# Varying a helical minibinder against a clostridial YbgA protein

The target is a YbgA family protein from Clostridium, or possibly one domain of it. Its site is mostly helical, rich in tyrosines, histidines and lysines.

Target sequence: MTIKEDRKNIDILWSKYKYVVMERSYKEYKEISKNIGLNNYTYKEFNEKLNKVIKEAPMKSQVINTVHHIWGYFKKVATEEEKTCLFEMIKEFEENRKDLTEIKKLLKEYAIKYESKYLLHSYYFDYN

Starting minibinder, 64 residues: SLMAQIALADYIFDEALDKYIEKLKEEYKGKEGGDEIVQSIKLSLMDEWWEVVSKLEEKLFAMQ

Backbone model:
């Protein structure tokens, strides 16, 4: 496996897993982002780090932060009703009246409606 | 690669934001509504940044 092939494979996996990592640990998200940006990983090192992080459960504060990041994809195209709906659901999730699955279902509906190919190729919607 | 550049830029933005927010917290310390003002500035900057990142990622993905 060449260095160029490692970098390509790392880029592919990171594009699919970055929001899965973010909702579990923003600290790990930042560390991985830094090392990818500095080209500090072999594929093996990256894959071992990634697999360790994604085995953790999502954390409430991290989930809320990640949903705010995902909102960036829809901010300029979504209606005021769609904005209100999401942000009320975030509040309900924070207050334990909604589950993460319900938020991700809504976000996936927005990704489909607004044709976000990047989000739809991500594993974010496949993890809870 | 563009993905690596986005990852690095995001890390740099987050570190710079943390430093700026700590400075604002000190500037607004003890002022009425100061905590709410600092939080509002932080959220506004994060919101704008994530909009930029999302557009870059959509464009990068479309180029593949």
């Amino acid at each position: 496996m060449t260095i160029k092939e490692d970098r390509k494979n790392i880029d592919i996996l990171w594009s699919k897993y970055k929001y899965v990592v973010m909702e579990r640990s923003y600290k790990e998200y930042k560390e991985i982002s830094k090392n990818i940006g500095l080209n500090n990983y072999t594929y093996k090192e990256f894959n071992e780090k990634l697999n360790k992080v994604i085995k953790e459960a999502p954390m409430k504060s991290q989930v809320i932060n990640t949903v705010h990041h995902i909102w960036g994809y829809f901010k300029k195209v979504a209606t005021e009703e769609e904005k209100t709906c999401l942000f009320e659901m975030i509040k309900e999730f924070e207050e334990n009246r909604k589950d993460l699955t319900e938020i991700k279902k809504l976000l996936k509906e927005y990704a489909i409606k607004y044709e976000s190919k990047y989000l739809l190729h991500s594993y974010y919607f496949d993890y809870n | 690669s563009l993905m690596a550049q986005i990852a690095l830029a995001d890390y740099i933005f987050d570190e710079a934001l943390d430093k700026y927010i700590e400075k604002l917290k000190e500037e607004y310390k003890g002022k009425e509504g100061g905590d709410e003002i600092v939080q509002s500035i932080k959220l506004s900057l994060m919101d704008e940044w994530w909009e930029v990142v999302s557009k870059l990622e959509e464009k990068l993905f479309a180029m593949q």

Every verdict on binding here comes from scoring a predicted interface, so structures and outcomes alike are computed, not measured.

The binder's first helix lies along target Y26 to L38, with several acidic side chains around target K30. Its second helix meets target K18, Y19, H69 to K76, and S116 to H121. Mutations are always in the binder, and each candidate is built on and compared with the baseline, the best design so far.

## A4Y

A4Y, in the first helix, gives a poorer predicted binder. Alanine rests against target I36, and tyrosine extends to target R7 and G37. However, binder L8 loses target L38 and binder D14 loses target Y26, suggesting that the bulky ring shifts the helix.

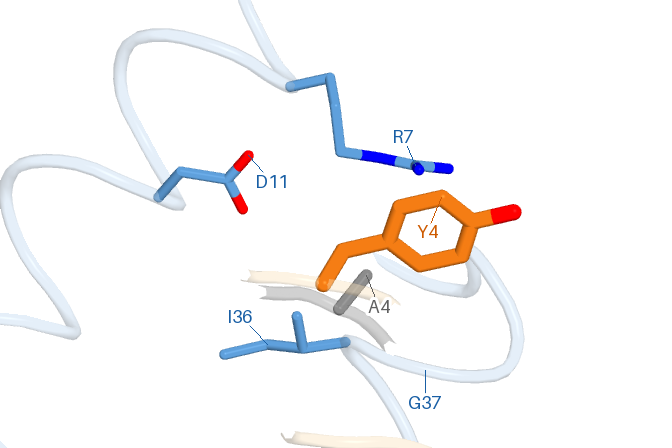
A4Y near target R7, D11, I36 and G37, with the old side chain gray, the new one orange and target residues blue. These views use one predicted model apiece and draw its polar contacts as dashes; a bond that most other predictions lack is treated as absent in the text.

## S1N and E58K

With S1N and E58K together, the modelled interface deteriorates sharply. Binder S1 originally hydrogen-bonds to target D11, and binder E58 to target S116 and the Y118 backbone. The candidate cannot be placed reliably, so its contacts are unknown. Charge reversal at position 58 is a plausible cause, but neither mutation is tested alone.

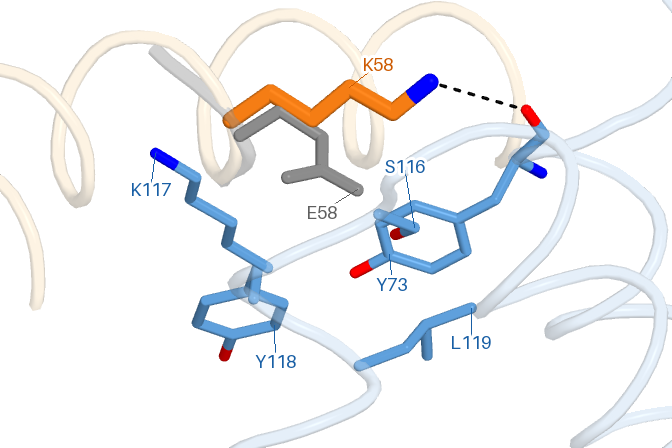
E58K with target Y73 and S116 to L119.

## D14A

D14A, in the first helix, is superior by the score and becomes the baseline. Aspartate offers a hydrogen bond to target Y26 and a salt bridge to target K30, whereas alanine simply touches K30. Elsewhere, binder M46 reaches target H69 and binder E57 bonds to target Y118. Alanine's preference for helices, or less crowding of negative charge, may outweigh the lost bonds.

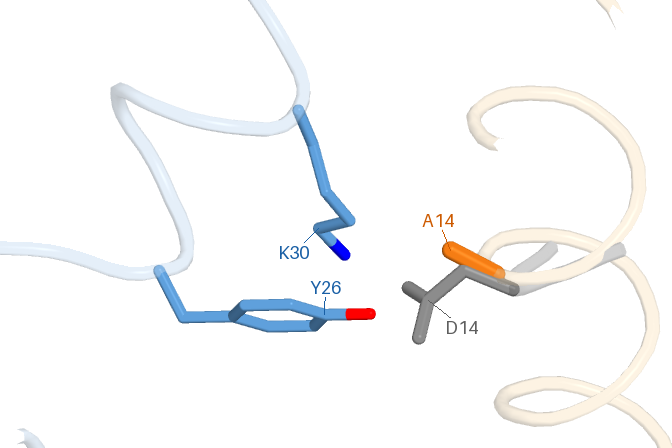
D14A beside target Y26 and K30.

## A4G and F61N

Pairing A4G with F61N is predicted to be harmful. Glycine only grazes target I36, where alanine sits snugly. Near the end of the second helix, asparagine keeps phenylalanine's contacts with target K117 and Y118 but misses H121. Both mutations remove nonpolar surface and could loosen a helix, so either may be responsible.

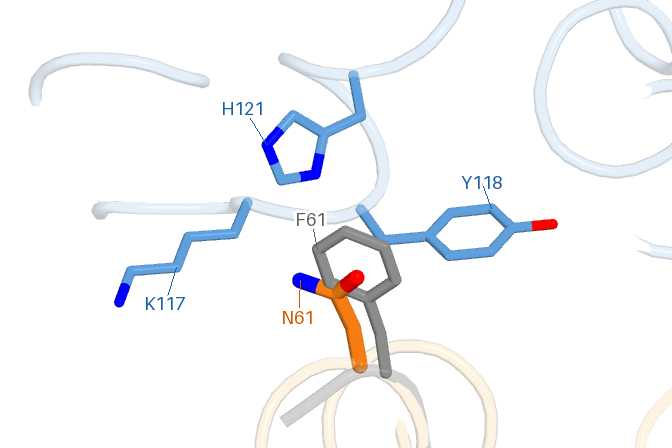
F61N alongside target K117, Y118 and H121.

## S1E

At the binder's N-terminus, S1E is inferior by the score. Serine's hydrogen bond to target D11 gives way to a salt bridge with target R7. Bringing another acid near D11 may cost more than the new pairing returns.

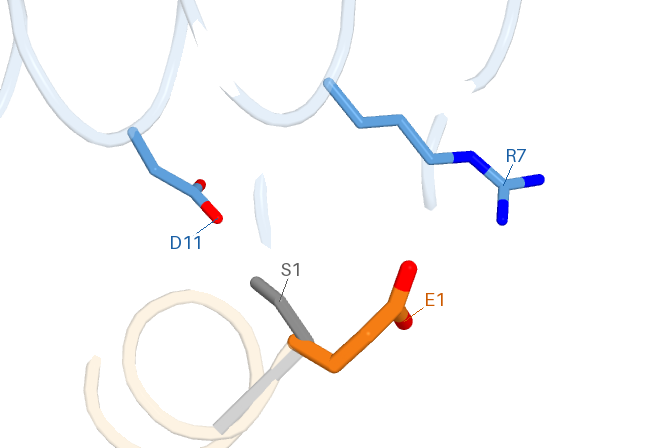
S1E with target R7 and D11.

## D47S and L60W

D47S and L60W, both in the second helix, make a far better predicted binder, and both are carried forward. Leucine has no consistent partner, while tryptophan lies against target D11, I12, S15 and Y118. Serine touches target K75, which aspartate only skims in the baseline, and binder L43 gains target H68. The broad ring spanning separate target helices is an appealing explanation, though this pair does not isolate it.

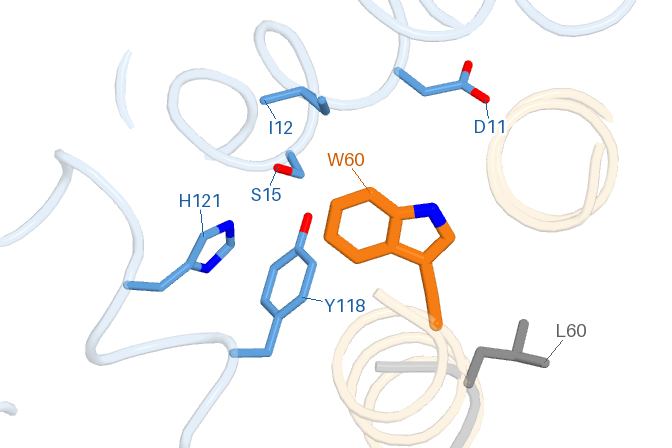
L60W among target D11, I12, S15, Y118 and H121.

## D10Q and S47D

The modelled interface deteriorates when D10Q accompanies the reversal S47D. In the first helix, glutamine stays against target Y29 but lacks aspartate's hydrogen bond to it. Position 47 adds a salt bridge to its contact with target K75. That bridge does not rescue the pair, and the loss could stem from either mutation.

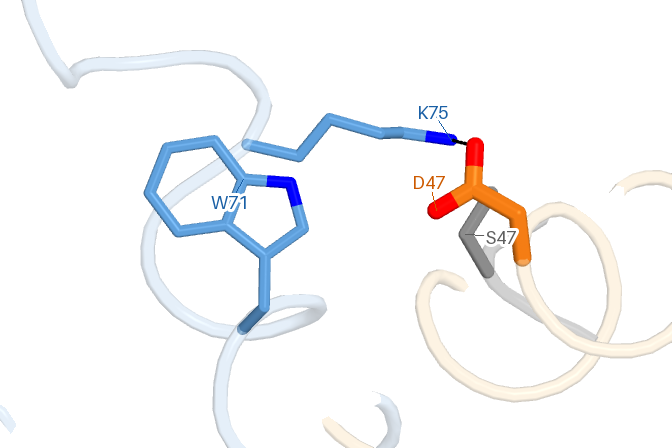
S47D near target W71 and K75.

## W50G

W50G, in the second helix, is predicted to be helpful and joins the baseline. Tryptophan hydrogen-bonds to target Y19 and contacts M22, H69 and Y73, while glycine makes just a backbone hydrogen bond to target H69. Meanwhile, binder D10 pairs with target K18 in place of Y29, and the backbone of binder A14 bonds to target Y26. Removing the ring may let both helices settle into a better fit.

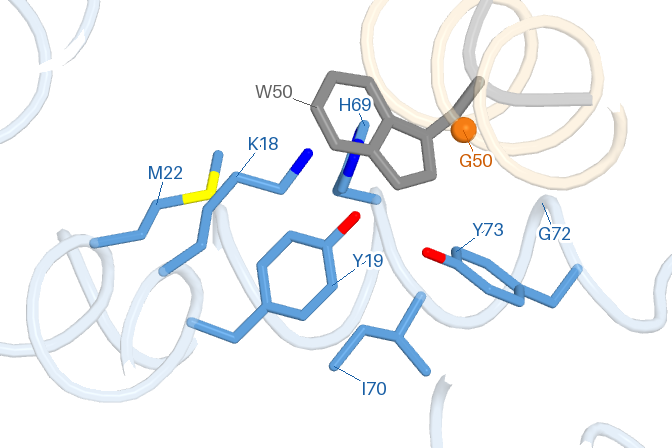
W50G amid target K18, Y19, M22, H69 and Y73.

## L43Y and S47H

Together, L43Y and S47H are predicted to be harmless but no help, so the baseline stays. Tyrosine keeps leucine's contact with target H68 and loses I64 and N65. Histidine replaces serine's bond to the target H68 backbone with its own bond to that residue, and also reaches target W71, K75 and F87. Backbone bonds from the binder to target H69 disappear, so gains and losses may cancel.

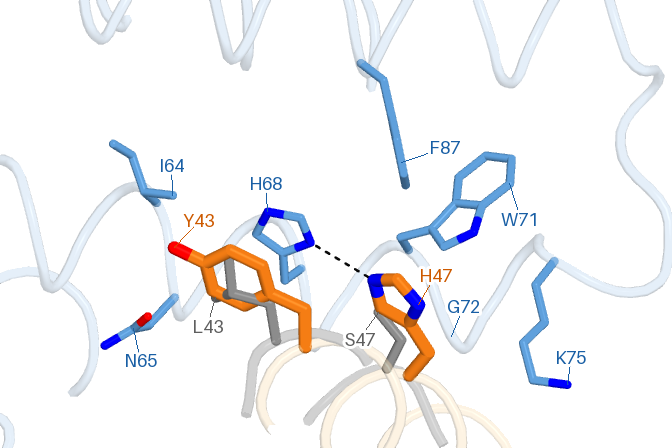
L43Y and S47H with target I64, N65, H68, W71, K75 and F87.

## E51V

E51V leaves the score about level and is not kept. Valine touches target G72, K75 and K76 as glutamate does, without the salt bridge to K75. That bridge seems to contribute little, as is common for charges exposed to water.

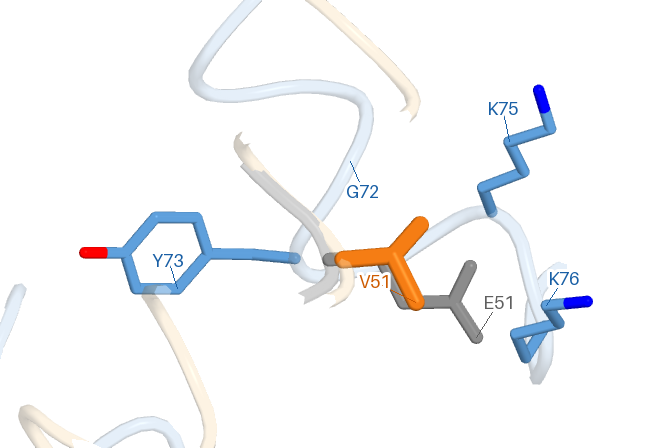
E51V beside target G72, Y73, K75 and K76.

## E58D

Shortening the acid with E58D gives a comparable predicted binder, and the baseline holds. Glutamate hydrogen-bonds to target S116 and the backbone of K117 and Y118, while aspartate scarcely reaches Y118. The contacts do not explain why this costs so little, although the negative charge is preserved.

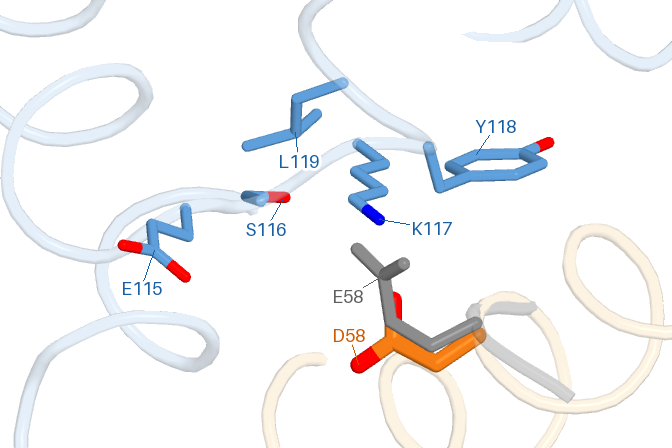
E58D next to target E115 to L119.

## Y11M and E51N

With Y11M and E51N, the modelled interface holds steady, and neither is adopted. In the first helix, methionine retains tyrosine's contacts with target S33 and K34 but not K30. Asparagine exchanges the salt bridge with target K75 for a hydrogen bond to the target G72 backbone, again suggesting that position 51 needs no charge.

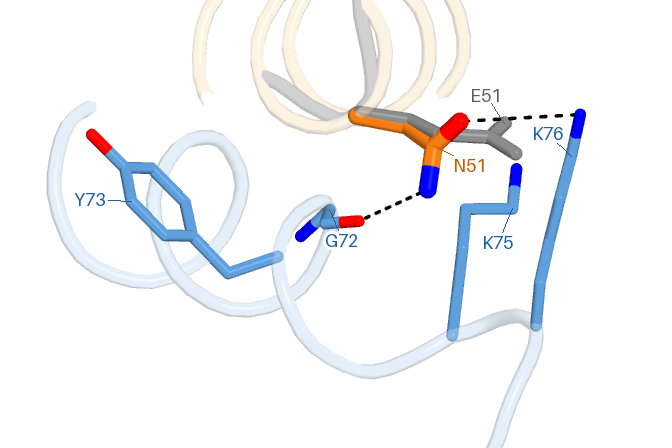
E51N near target G72, Y73, K75 and K76.

## S1V

S1V is predicted to be harmless, leaving the baseline in place. Valine gives up the hydrogen bond to target D11 and finds no lasting partner, while binder M3 gains target W14. Serine's bond thus looks dispensable, and the earlier S1E penalty more likely reflects the added charge.

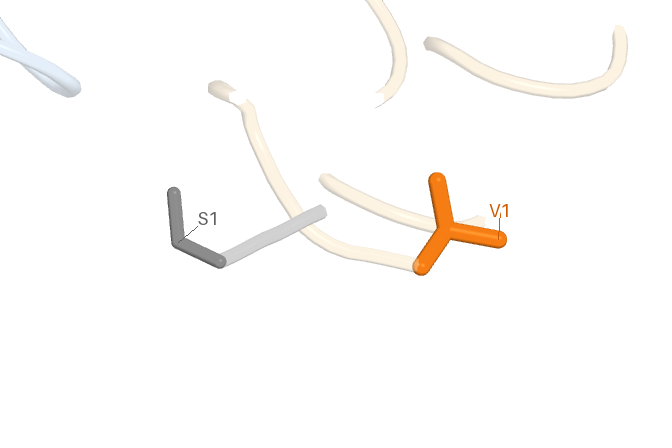
S1V, with the old binder laid onto the new pose and no target residue near enough to draw.

## D10S and G50Y

The candidate carrying D10S and G50Y is far inferior by the score. Serine loses the salt bridge to target K18 and only brushes Y29. Tyrosine bonds to target N65 and leans on H68 and H69, replacing glycine's backbone bond to H69. Binder A14 and D18 also lose their bonds to target Y26. Added bulk, lost charge or both could be at fault.

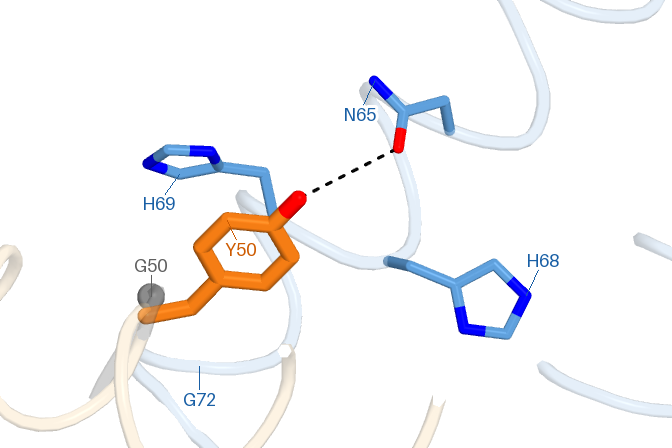
G50Y among target N65, H68, H69 and G72.

## E15A and L43V

Predicted binding is essentially unchanged by E15A and L43V, which are not retained. Alanine drops a salt bridge to target K30, and valine holds target H68 while losing I64 and N65. New contacts, including a hydrogen bond from binder Q39 to target N65, may compensate.

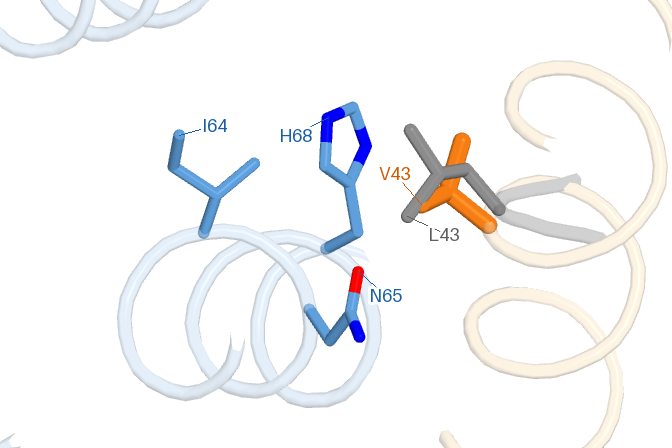
L43V beside target I64, N65 and H68.

## K23P and G50W

Combining K23P with the reversal G50W yields a poorer predicted binder. Position 23 has no stable target contact before or after, but proline can disrupt the first helix. Tryptophan regains target Y19, M22 and Y73, while binder D10 loses target K18 and binder A14 loses target Y26. This mirrors W50G, although proline may share the blame.

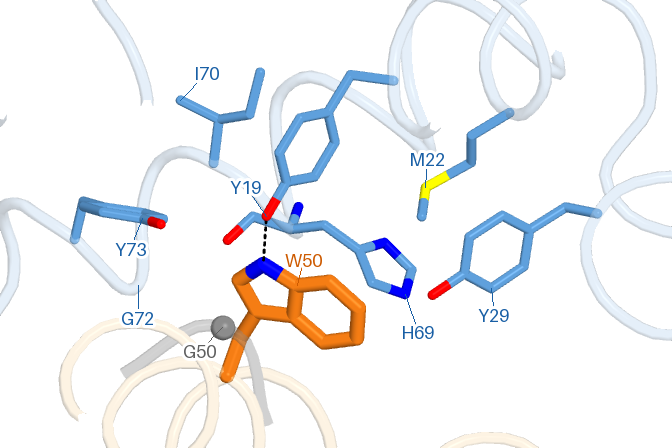
G50W amid target Y19, M22, Y29, H69 and Y73.

## The design with D14A, D47S, W50G and L60W

The best design overall carries these four mutations and is a far better predicted binder than the start, with a confidently modelled interface.

Final sequence: SLMAQIALADYIFAEALDKYIEKLKEEYKGKEGGDEIVQSIKLSLMSEWGEVVSKLEEKWFAMQ

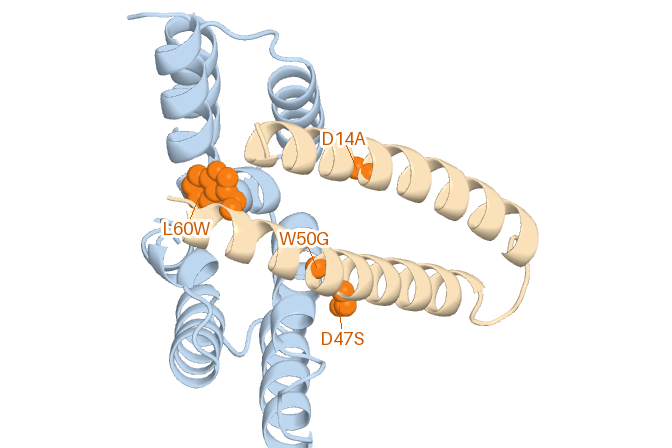
The whole final complex, target pale blue and binder pale orange, with side chains that differ from the start as orange spheres.

## What this target wants from a binder

The predictions favor small side chains at binder positions 14 and 50, where alanine and glycine each help alone and allow backbone bonds to target Y26 and H69. They also favor serine at 47 together with tryptophan at 60, whose ring covers target I12, S15 and Y118.

In the final model, binder D10 and E57 pair with target K18, binder E58 meets the target backbone at K117 and Y118, and binder F61 rests on target K117 and H121. These acids and this aromatic look worth keeping, though E57 is never varied and the penalties at the others come from paired mutations. Binder positions 11, 15, 43 and 51 appear more forgiving.

The predictions disfavor tyrosine at 4, glutamate at 1 and large rings at 50, and, less certainly, lysine at 58 and proline within the first helix. They appear to reward how well both helices fit together more than the contacts of any one side chain.